# Nanobody mutations against a DNA polymerase ligase N-terminal domain-containing protein

Target, from Micromonospora: MAPAFVLHDHRKPRPHFDLRLEEDGVLRSWAVPRGLPDNPGDNRLAIAVPDHDLDHLTYEDVDKSIADIGTWEEHDRTDRRMLFTLHGRTGSRRYALIRTGEGWLLHLTKQQPPDDLEASP

Starting nanobody, numbered sequentially along its chain: QVQLQESGGGLVQAGGSLRLSCAASGSLFDVALSGWYRQAPGKEREFVAAIASNGITNYADSVKGRFTISRDNAKNTVYLQMNSLKPEDTAVYYCAVDKVDDKLIEYWGQGTQVTVSS

In silico complex, binder last:
């Protein structure tokens, strides 16, 4: 099975998003205050947070909802950087996470996979 | 291909200031992140500051409020303004850039020595 991801829309303590990637039996997690980048070459701040148990993948409550969910695929990794694709509800988007000391940069790559929802004859 | 050359290092008294420059030759078209790292004798290389292509900055806690990273896209140059320098800031400072395409590629400069005397 391809590993899962979830993007949580979380309202507490302040509105933000949490990106969670299944790896090694846990959810590797980053707070992304402004959400995922929207434009090619765009960047967002990400803050690593503690791993979560896998049952958090589908977790929701009054202050936390699933904004996107699906699978993810790693393409490259170094000690402080990871290149990956999220296969979400409306299509696939390719990102890099780049560690910058205690913080991270979440970068939407200019090269993107084809839209999975694109109709074929 | 990107080649990086640091300049502006030197000897300075504690409390003083220095401005480091990192001139890039070659294309910066796909550079996502530019940054400064430092390595003191006997220590591992550590993050100092970074600036993303859209202007977002990040700093190590030890330099917040004293150091400022900036870039001049017309000159293909990244700067580190270092104020209120302390002996603990003594290190070789390295410029680095991260190019993201279908692979992750990092480029590093040769480093410039900063020495802060008490």

All structures here are modeled, so every effect on binding is a prediction rather than a measurement.

## 1. A32G and V100T

How does the nanobody fare with A32G in CDR1 and V100T in CDR3?

Prediction: It comes out far behind the starting sequence, which remains the parent. Originally, Ala32 rests against target His107, and Val100 against target Ala96 and His107. Glycine removes a methyl group and threonine adds polarity, so either could weaken this packing. The variant has no reliable pose.

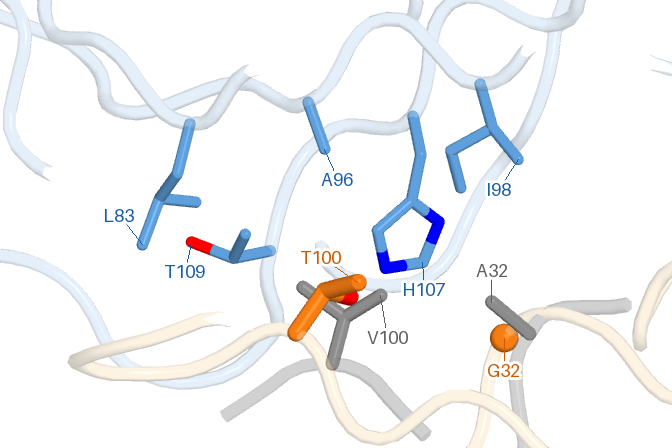
V100T and A32G near target Ala96, Ile98 and His107, with old side chains gray, new ones orange and target residues blue. In every panel, a dashed line is a polar contact in that particular model; some don't hold up in repeat predictions, and the text doesn't count them.

## 2. D98Q and K103I

What follows from D98Q and K103I, both in CDR3?

Prediction: The pair scores below the parent sequence. Neutral Gln98 still meets target Ile98 but lacks the aspartate's salt bridges to target Arg80 and Arg81. Ile103 gives up the lysine's faint contact with target Asp76, and binder Leu104 also loses hold of that residue. Either lost charge could matter.

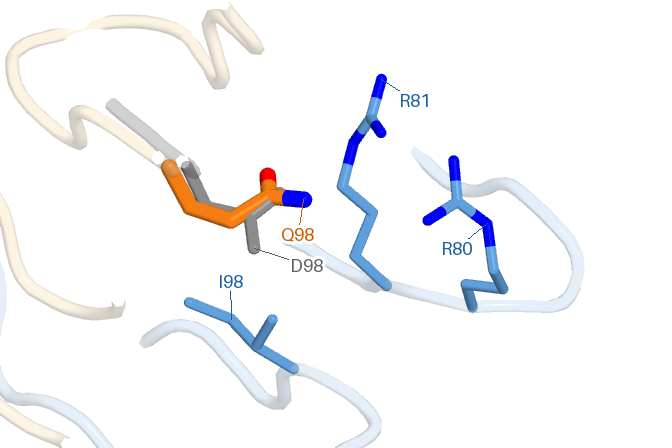
D98Q beside target Arg80, Arg81 and Ile98.

## 3. L33T and L104I

What happens with L33T in CDR1 and L104I in CDR3?

Prediction: The variant comes out about level, and the parent sequence stays. Thr33 keeps the leucine's contact with target Ile98 but no longer reaches Thr100 or Leu105. Ile104 packs on target Arg81 and Leu83, though no longer on Asp76 or Met82. It retains a backbone hydrogen bond to Asp76 and adds another to Arg81, perhaps offsetting the lost packing.

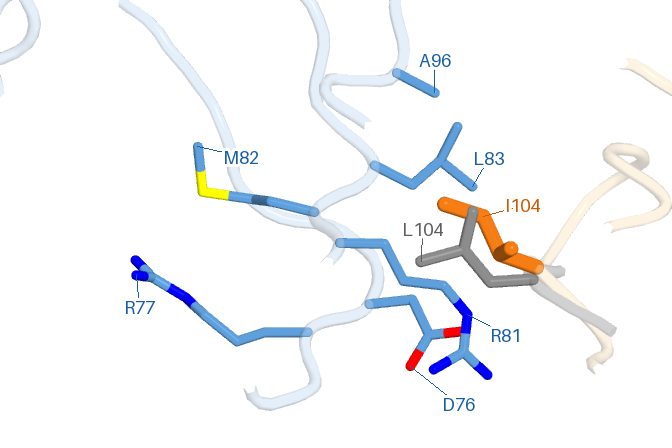
L104I among target Asp76, Arg81, Met82 and Leu83.

## 4. D101F and E106Y

How does CDR3 respond to the aromatic mutations D101F and E106Y?

Prediction: The calculation strongly disfavors them. In the parent sequence, Asp101 only grazes target Leu83, Arg94 and Gln111, while Glu106 forms a salt bridge with target Arg80. The variant trades both charges for bulky rings, and its placement is too uncertain to show which change is responsible.

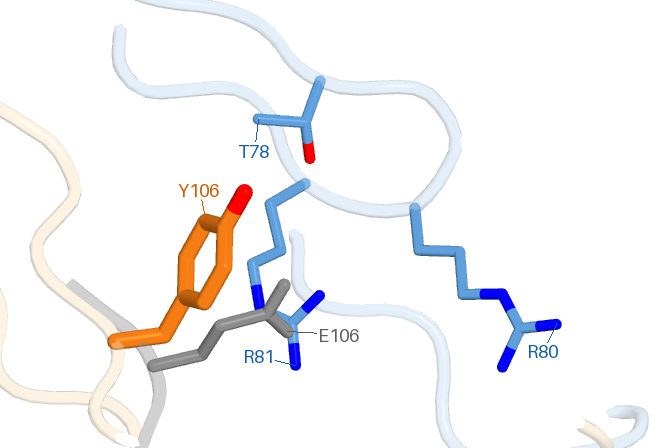
E106Y near target Thr78, Arg80 and Arg81.

## 5. I56Q

What does I56Q do in CDR2?

Prediction: It scores far below the parent sequence. Ile56 packs against target Arg44, whereas polar Gln56 merely brushes target Asn43 and Leu45. Binder Asn54 loses its hydrogen bonds to target Asn43, and binder Ala50 its packing on target Thr100, although binder Asp101 gains a backbone bond to target Arg94. Isoleucine probably helps seat the whole loop.

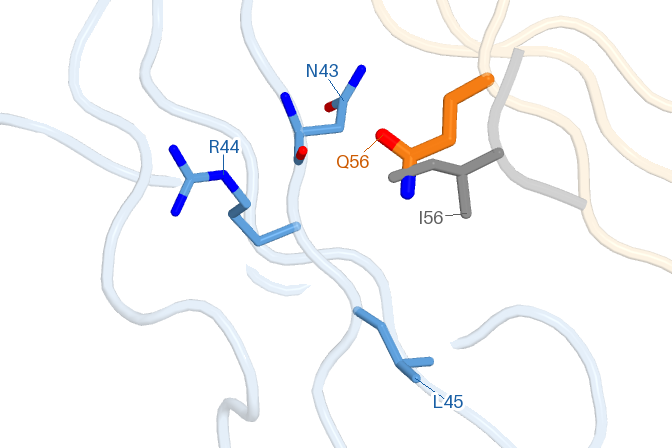
I56Q beside target Asn43, Arg44 and Leu45.

## 6. F29D and D101G

Where do F29D in CDR1 and D101G in CDR3 leave the design?

Prediction: It comes out ahead and becomes the parent sequence. Phe29 only skims target Lys110, and Asp29 has no lasting contact. Gly101 replaces the aspartate's glancing contacts with a backbone hydrogen bond to target Arg94, possibly helped by glycine's flexibility. The gain comes despite binder Asp30 losing its salt bridge to target Lys110, and cannot be assigned to either mutation.

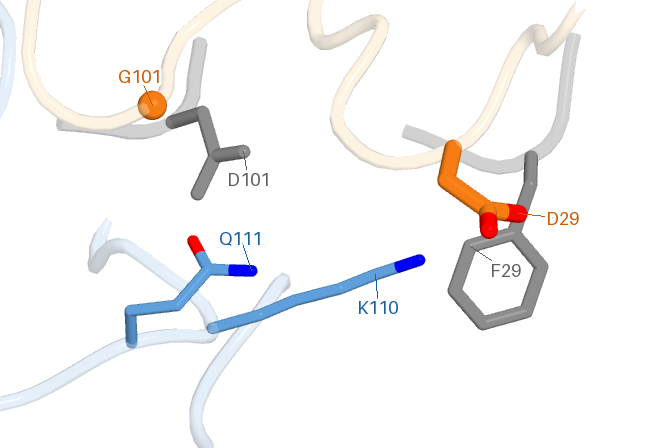
D101G and F29D, shown with target Lys110 and Gln111.

## 7. A52L

What is the effect of A52L in CDR2?

Prediction: This variant falls far behind the parent sequence, and the model cannot place it with confidence. Ala52 already packs against target Leu105, so the much larger leucine probably has too little room.

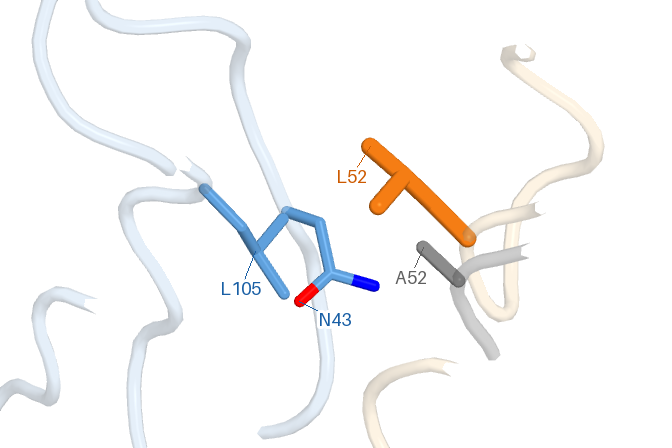
A52L next to target Asn43 and Leu105.

## 8. E106Y

How does E106Y fare by itself in CDR3?

Prediction: It scores about the same as the parent sequence, which is retained. Tyr106 keeps the glutamate's packing on target Arg81 but loses its salt bridges to Arg80 and Arg81. Binder Tyr37 also loses its hydrogen bond to Arg80, while a new salt bridge from binder Asp102 to target Arg94 may compensate. This casts suspicion on D101F in variant 4, although the parent differs.

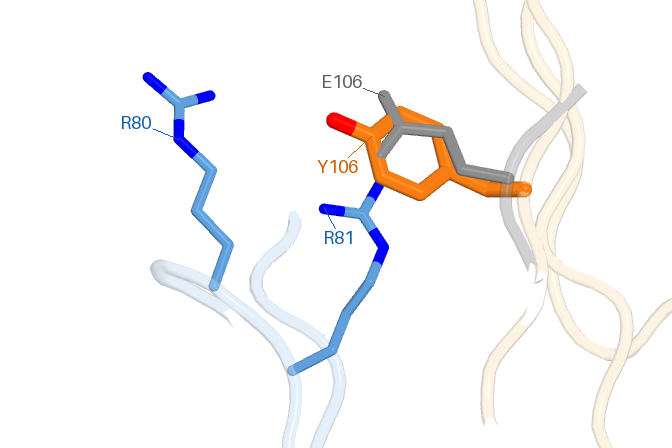
E106Y beside target Arg80 and Arg81.

## 9. D30L and L104N

What comes of combining D30L in CDR1 with L104N in CDR3?

Prediction: The combination is heavily disfavored by the calculation. Leu30 packs on target Lys110, which the aspartate only grazes. Asn104, however, holds only target Arg81, abandoning the leucine's contacts with Asp76, Met82 and Leu83, and binder Asp98 loses its salt bridge to Arg81. A polar residue on this partly hydrophobic patch is a plausible cause, though it is not tested alone.

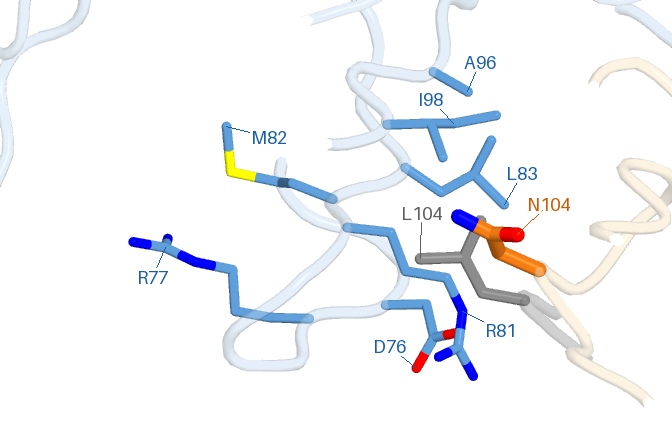
L104N among target Asp76, Arg81, Met82 and Leu83.

## 10. K103E

What does the CDR3 charge reversal K103E do?

Prediction: It comes out behind the parent sequence. Both side chains make only light contact with target Asp76 and Leu83, but glutamate may repel Asp76 where lysine complements it. Consistent with that, binder Leu104 stops packing on Asp76. Binder Tyr37 also loses its hydrogen bond to target Arg80.

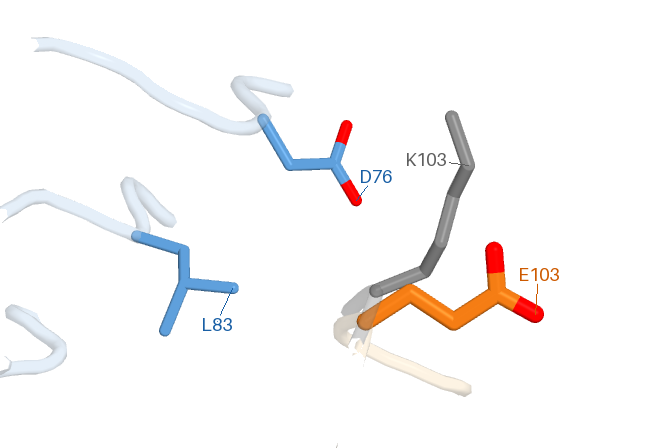
K103E near target Asp76 and Leu83.

## 11. A50Y and L104D

How do A50Y in CDR2 and L104D in CDR3 fare together?

Prediction: They score well below the parent sequence, with no dependable pose. Tyrosine adds bulk where Ala50 just reaches target Thr100. Aspartate puts a negative charge where Leu104 packs on target Met82, Leu83 and the acidic Asp76. Either could unsettle the interface.

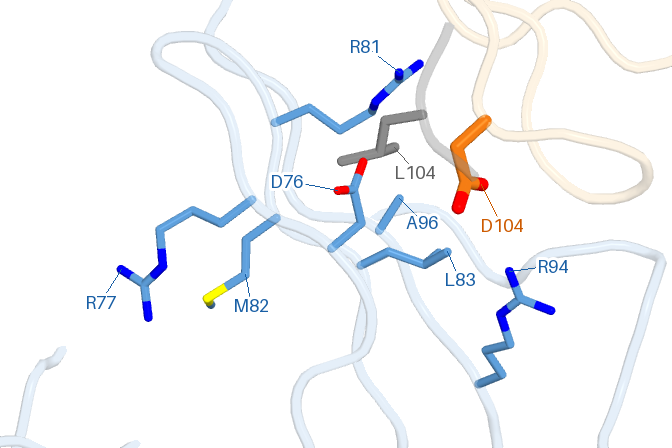
L104D among target Asp76, Arg81, Met82 and Leu83.

## 12. I56F and L104F

What happens with I56F in CDR2 and L104F in CDR3?

Prediction: The calculation disfavors the pair. Phe56 meets target Leu45 and Leu105 in place of the isoleucine's partners, Asn43 and Arg44. Phe104 keeps the leucine's contacts and extends to target Ala96 and Ile98. Meanwhile, binder Asp98 stops packing on target Arg81, and binder Val100 on target His107. The rings may gain their contacts by displacing neighbors.

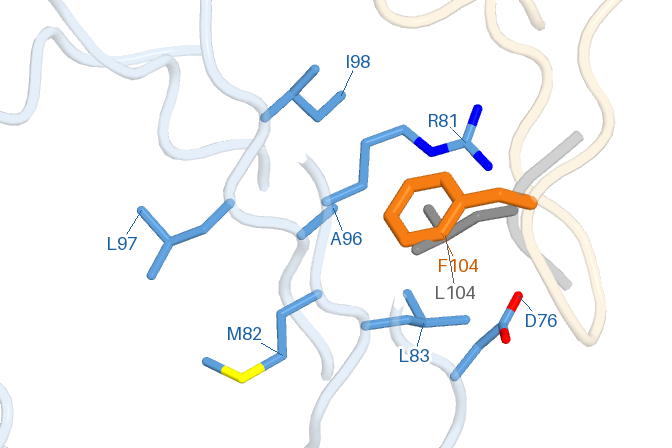
L104F with target Asp76, Arg81, Met82, Leu83, Ala96 and Ile98.

## 13. A50E and G101V

What results from A50E in CDR2 and G101V in CDR3?

Prediction: The variant lands far behind the parent sequence, and its binding mode is unresolved. Glutamate brings charge and length to Ala50's position beside target Thr100. Branched valine may restrict the shape that lets Gly101's backbone bond to target Arg94. The two effects cannot be separated.

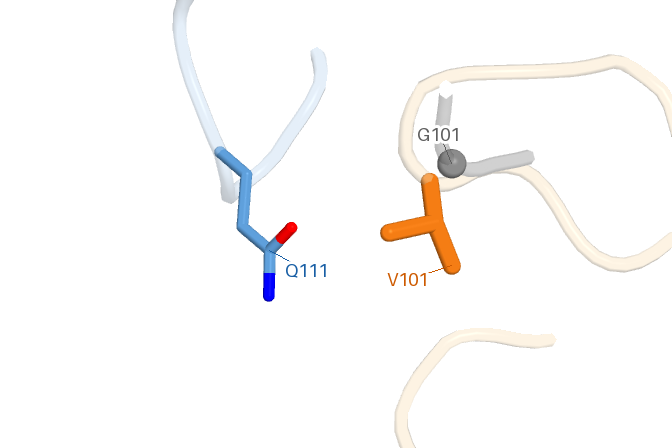
G101V near target Gln111.

## 14. A32P

How does the CDR1 mutation A32P fare?

Prediction: It scores above the parent sequence and replaces it. Pro32 packs on target His107, as alanine does. Binder Asp30 regains its salt bridge to target Lys110, binder Leu33 packs on target Ile98, and binder Val100 shifts from target Ala96 to Thr109. Although binder Asn58 loses a hydrogen bond to target Thr100, the compact, rigid proline may hold CDR1 in a better-fitting shape.

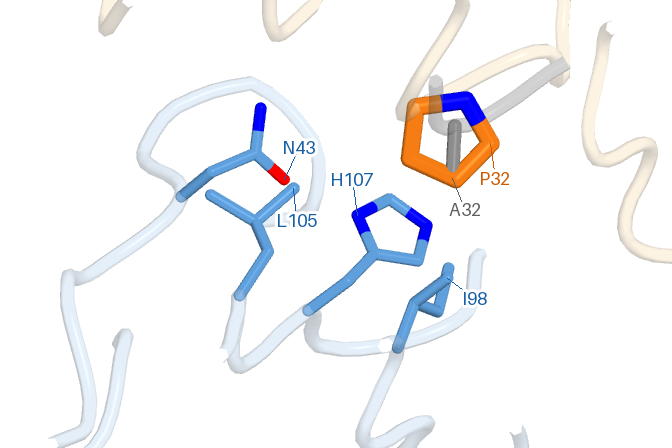
A32P near target Ile98, Leu105 and His107.

## 15. A52S and N54L

What do A52S and N54L do together in CDR2?

Prediction: The calculation favors them, and both enter the parent sequence. Ser52 keeps the alanine's packing on target Leu105 and adds a hydrogen bond to target Asn43. Leu54 gives up the asparagine's hydrogen bonds to Asn43 but packs on it and on target Asp42. Binder Asn58 regains its bond to target Thr100, and binder Asp30 trades its salt bridge for hydrogen bonds to target His107 and the Lys110 backbone. Serine may take over the polar role, though neither mutation is tested alone.

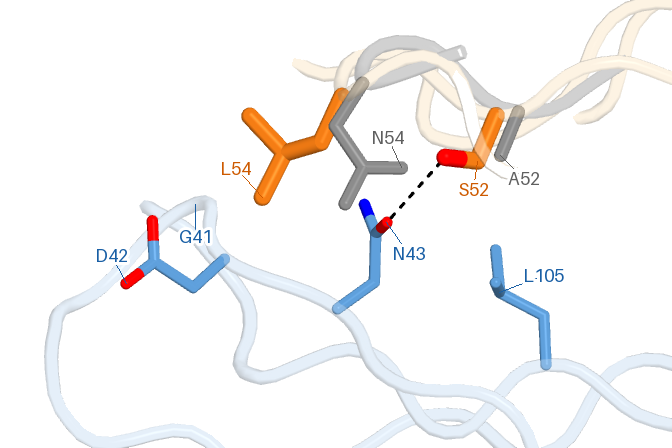
N54L and A52S beside target Asp42, Asn43 and Leu105.

## 16. E106Q

What is the effect of E106Q in CDR3?

Prediction: It comes out far behind the parent sequence. Glu106 forms salt bridges with target Arg80 and Arg81 and packs on the latter, which Gln106 scarcely reaches. Binder Leu104 also shifts from target Met82, Leu83 and Ala96 toward Ile98. Since uncharged tyrosine is tolerated in variant 8, losing charge and packing together may be the problem.

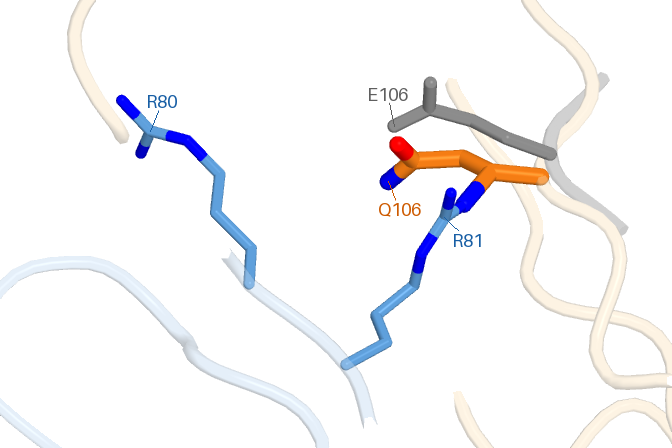
E106Q beside target Arg80 and Arg81.

## 17. S52L and V100Y

How does the design respond to S52L in CDR2 and V100Y in CDR3?

Prediction: It scores far below the parent sequence, without a trustworthy pose. Leucine cannot make Ser52's hydrogen bond to target Asn43, and tyrosine adds bulk where Val100 packs on target Thr109. Leucine at 52 is strongly disfavored alone in variant 7, so this says little about the tyrosine.

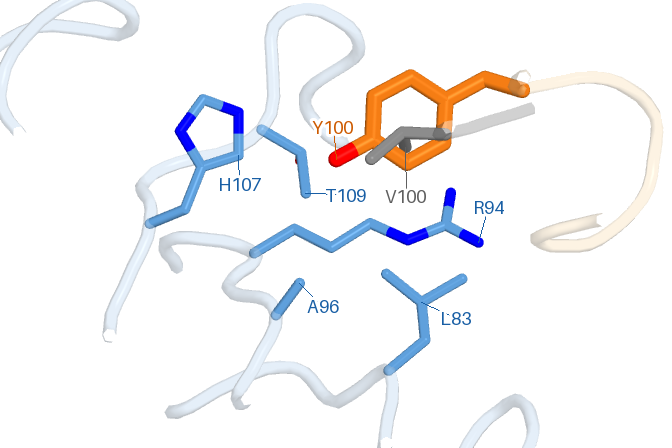
V100Y near target Ala96, His107 and Thr109.

## 18. P32M

Where does P32M in CDR1 leave the design?

Prediction: The calculation strongly disfavors it and settles on no clear pose. Pro32 lies against target Ile98 and His107. Methionine is also nonpolar, but it is long and flexible, so it may crowd this spot while loosening the loop.

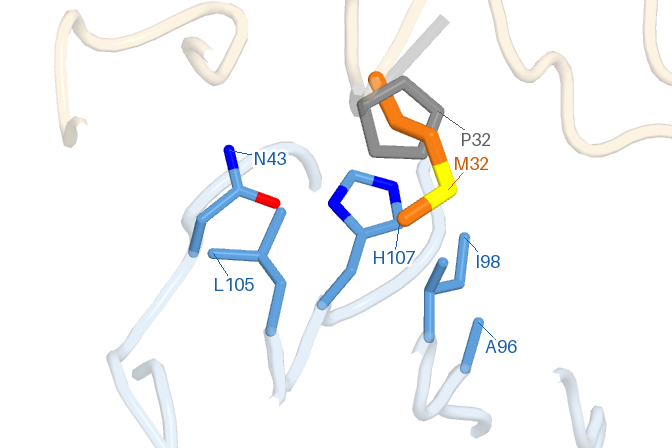
P32M near target Ile98, Leu105 and His107.

## 19. L33W and D102R

What follows from L33W in CDR1 and D102R in CDR3?

Prediction: The pair comes out far behind the parent sequence and cannot be placed reliably. Tryptophan may overfill Leu33's space against target Ile98, Thr100 and Leu105. Asp102 only brushes target Leu83, but arginine there could be repelled by target Arg94. Either might explain the drop.

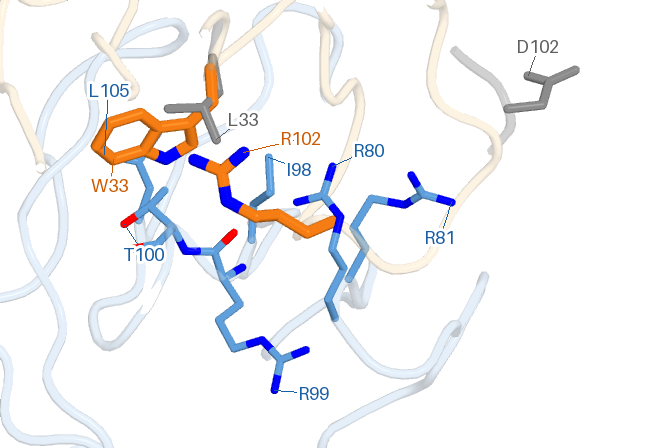
L33W and D102R laid onto the parent's pose, with target Arg80, Arg81, Ile98, Thr100 and Leu105.

## What the predictions favor

The best design is variant 15, carrying F29D, A32P, A52S, N54L and D101G. It scores far above the starting nanobody, and its modeled interface is confident.

Final sequence: QVQLQESGGGLVQAGGSLRLSCAASGSLDDVPLSGWYRQAPGKEREFVAAISSLGITNYADSVKGRFTISRDNAKNTVYLQMNSLKPEDTAVYYCAVDKVGDKLIEYWGQGTQVTVSS

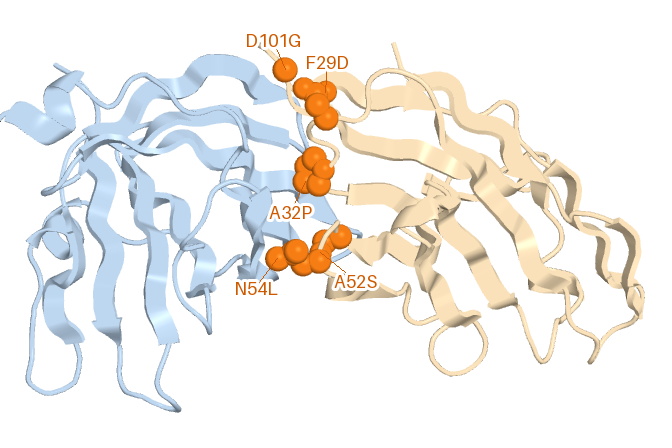
The final complex, with the target pale blue, the binder pale orange and side chains that differ from the start as orange spheres.

Against target Ile98, Thr100, Leu105 and His107, the predictions favor compact packing from binder Pro32, Leu33 and Ala50, with hydrogen bonds from binder Asp30 and Asn58. Around target Asp42, Asn43 and Arg44, they favor small, hydrogen-bonding serines at binder positions 52 and 53, alongside nonpolar Leu54 and Ile56.

Target Arg80 and Arg81 suit the binder's acidic Asp98 and Glu106, although tyrosine can stand in at 106 in an earlier parent. Target Met82 and Leu83 appear to suit a medium aliphatic residue at binder 104, and target Asp76 a lysine at binder 103. Glycine at binder 101 is part of a favored pair.

The clearest binder changes to avoid, each disfavored alone, are methionine at 32, leucine at 52, glutamine at 56 or 106, and glutamate at 103. Paired mutations also suggest caution with polar residues at 104 and bulky ones at 33, 50 and 101.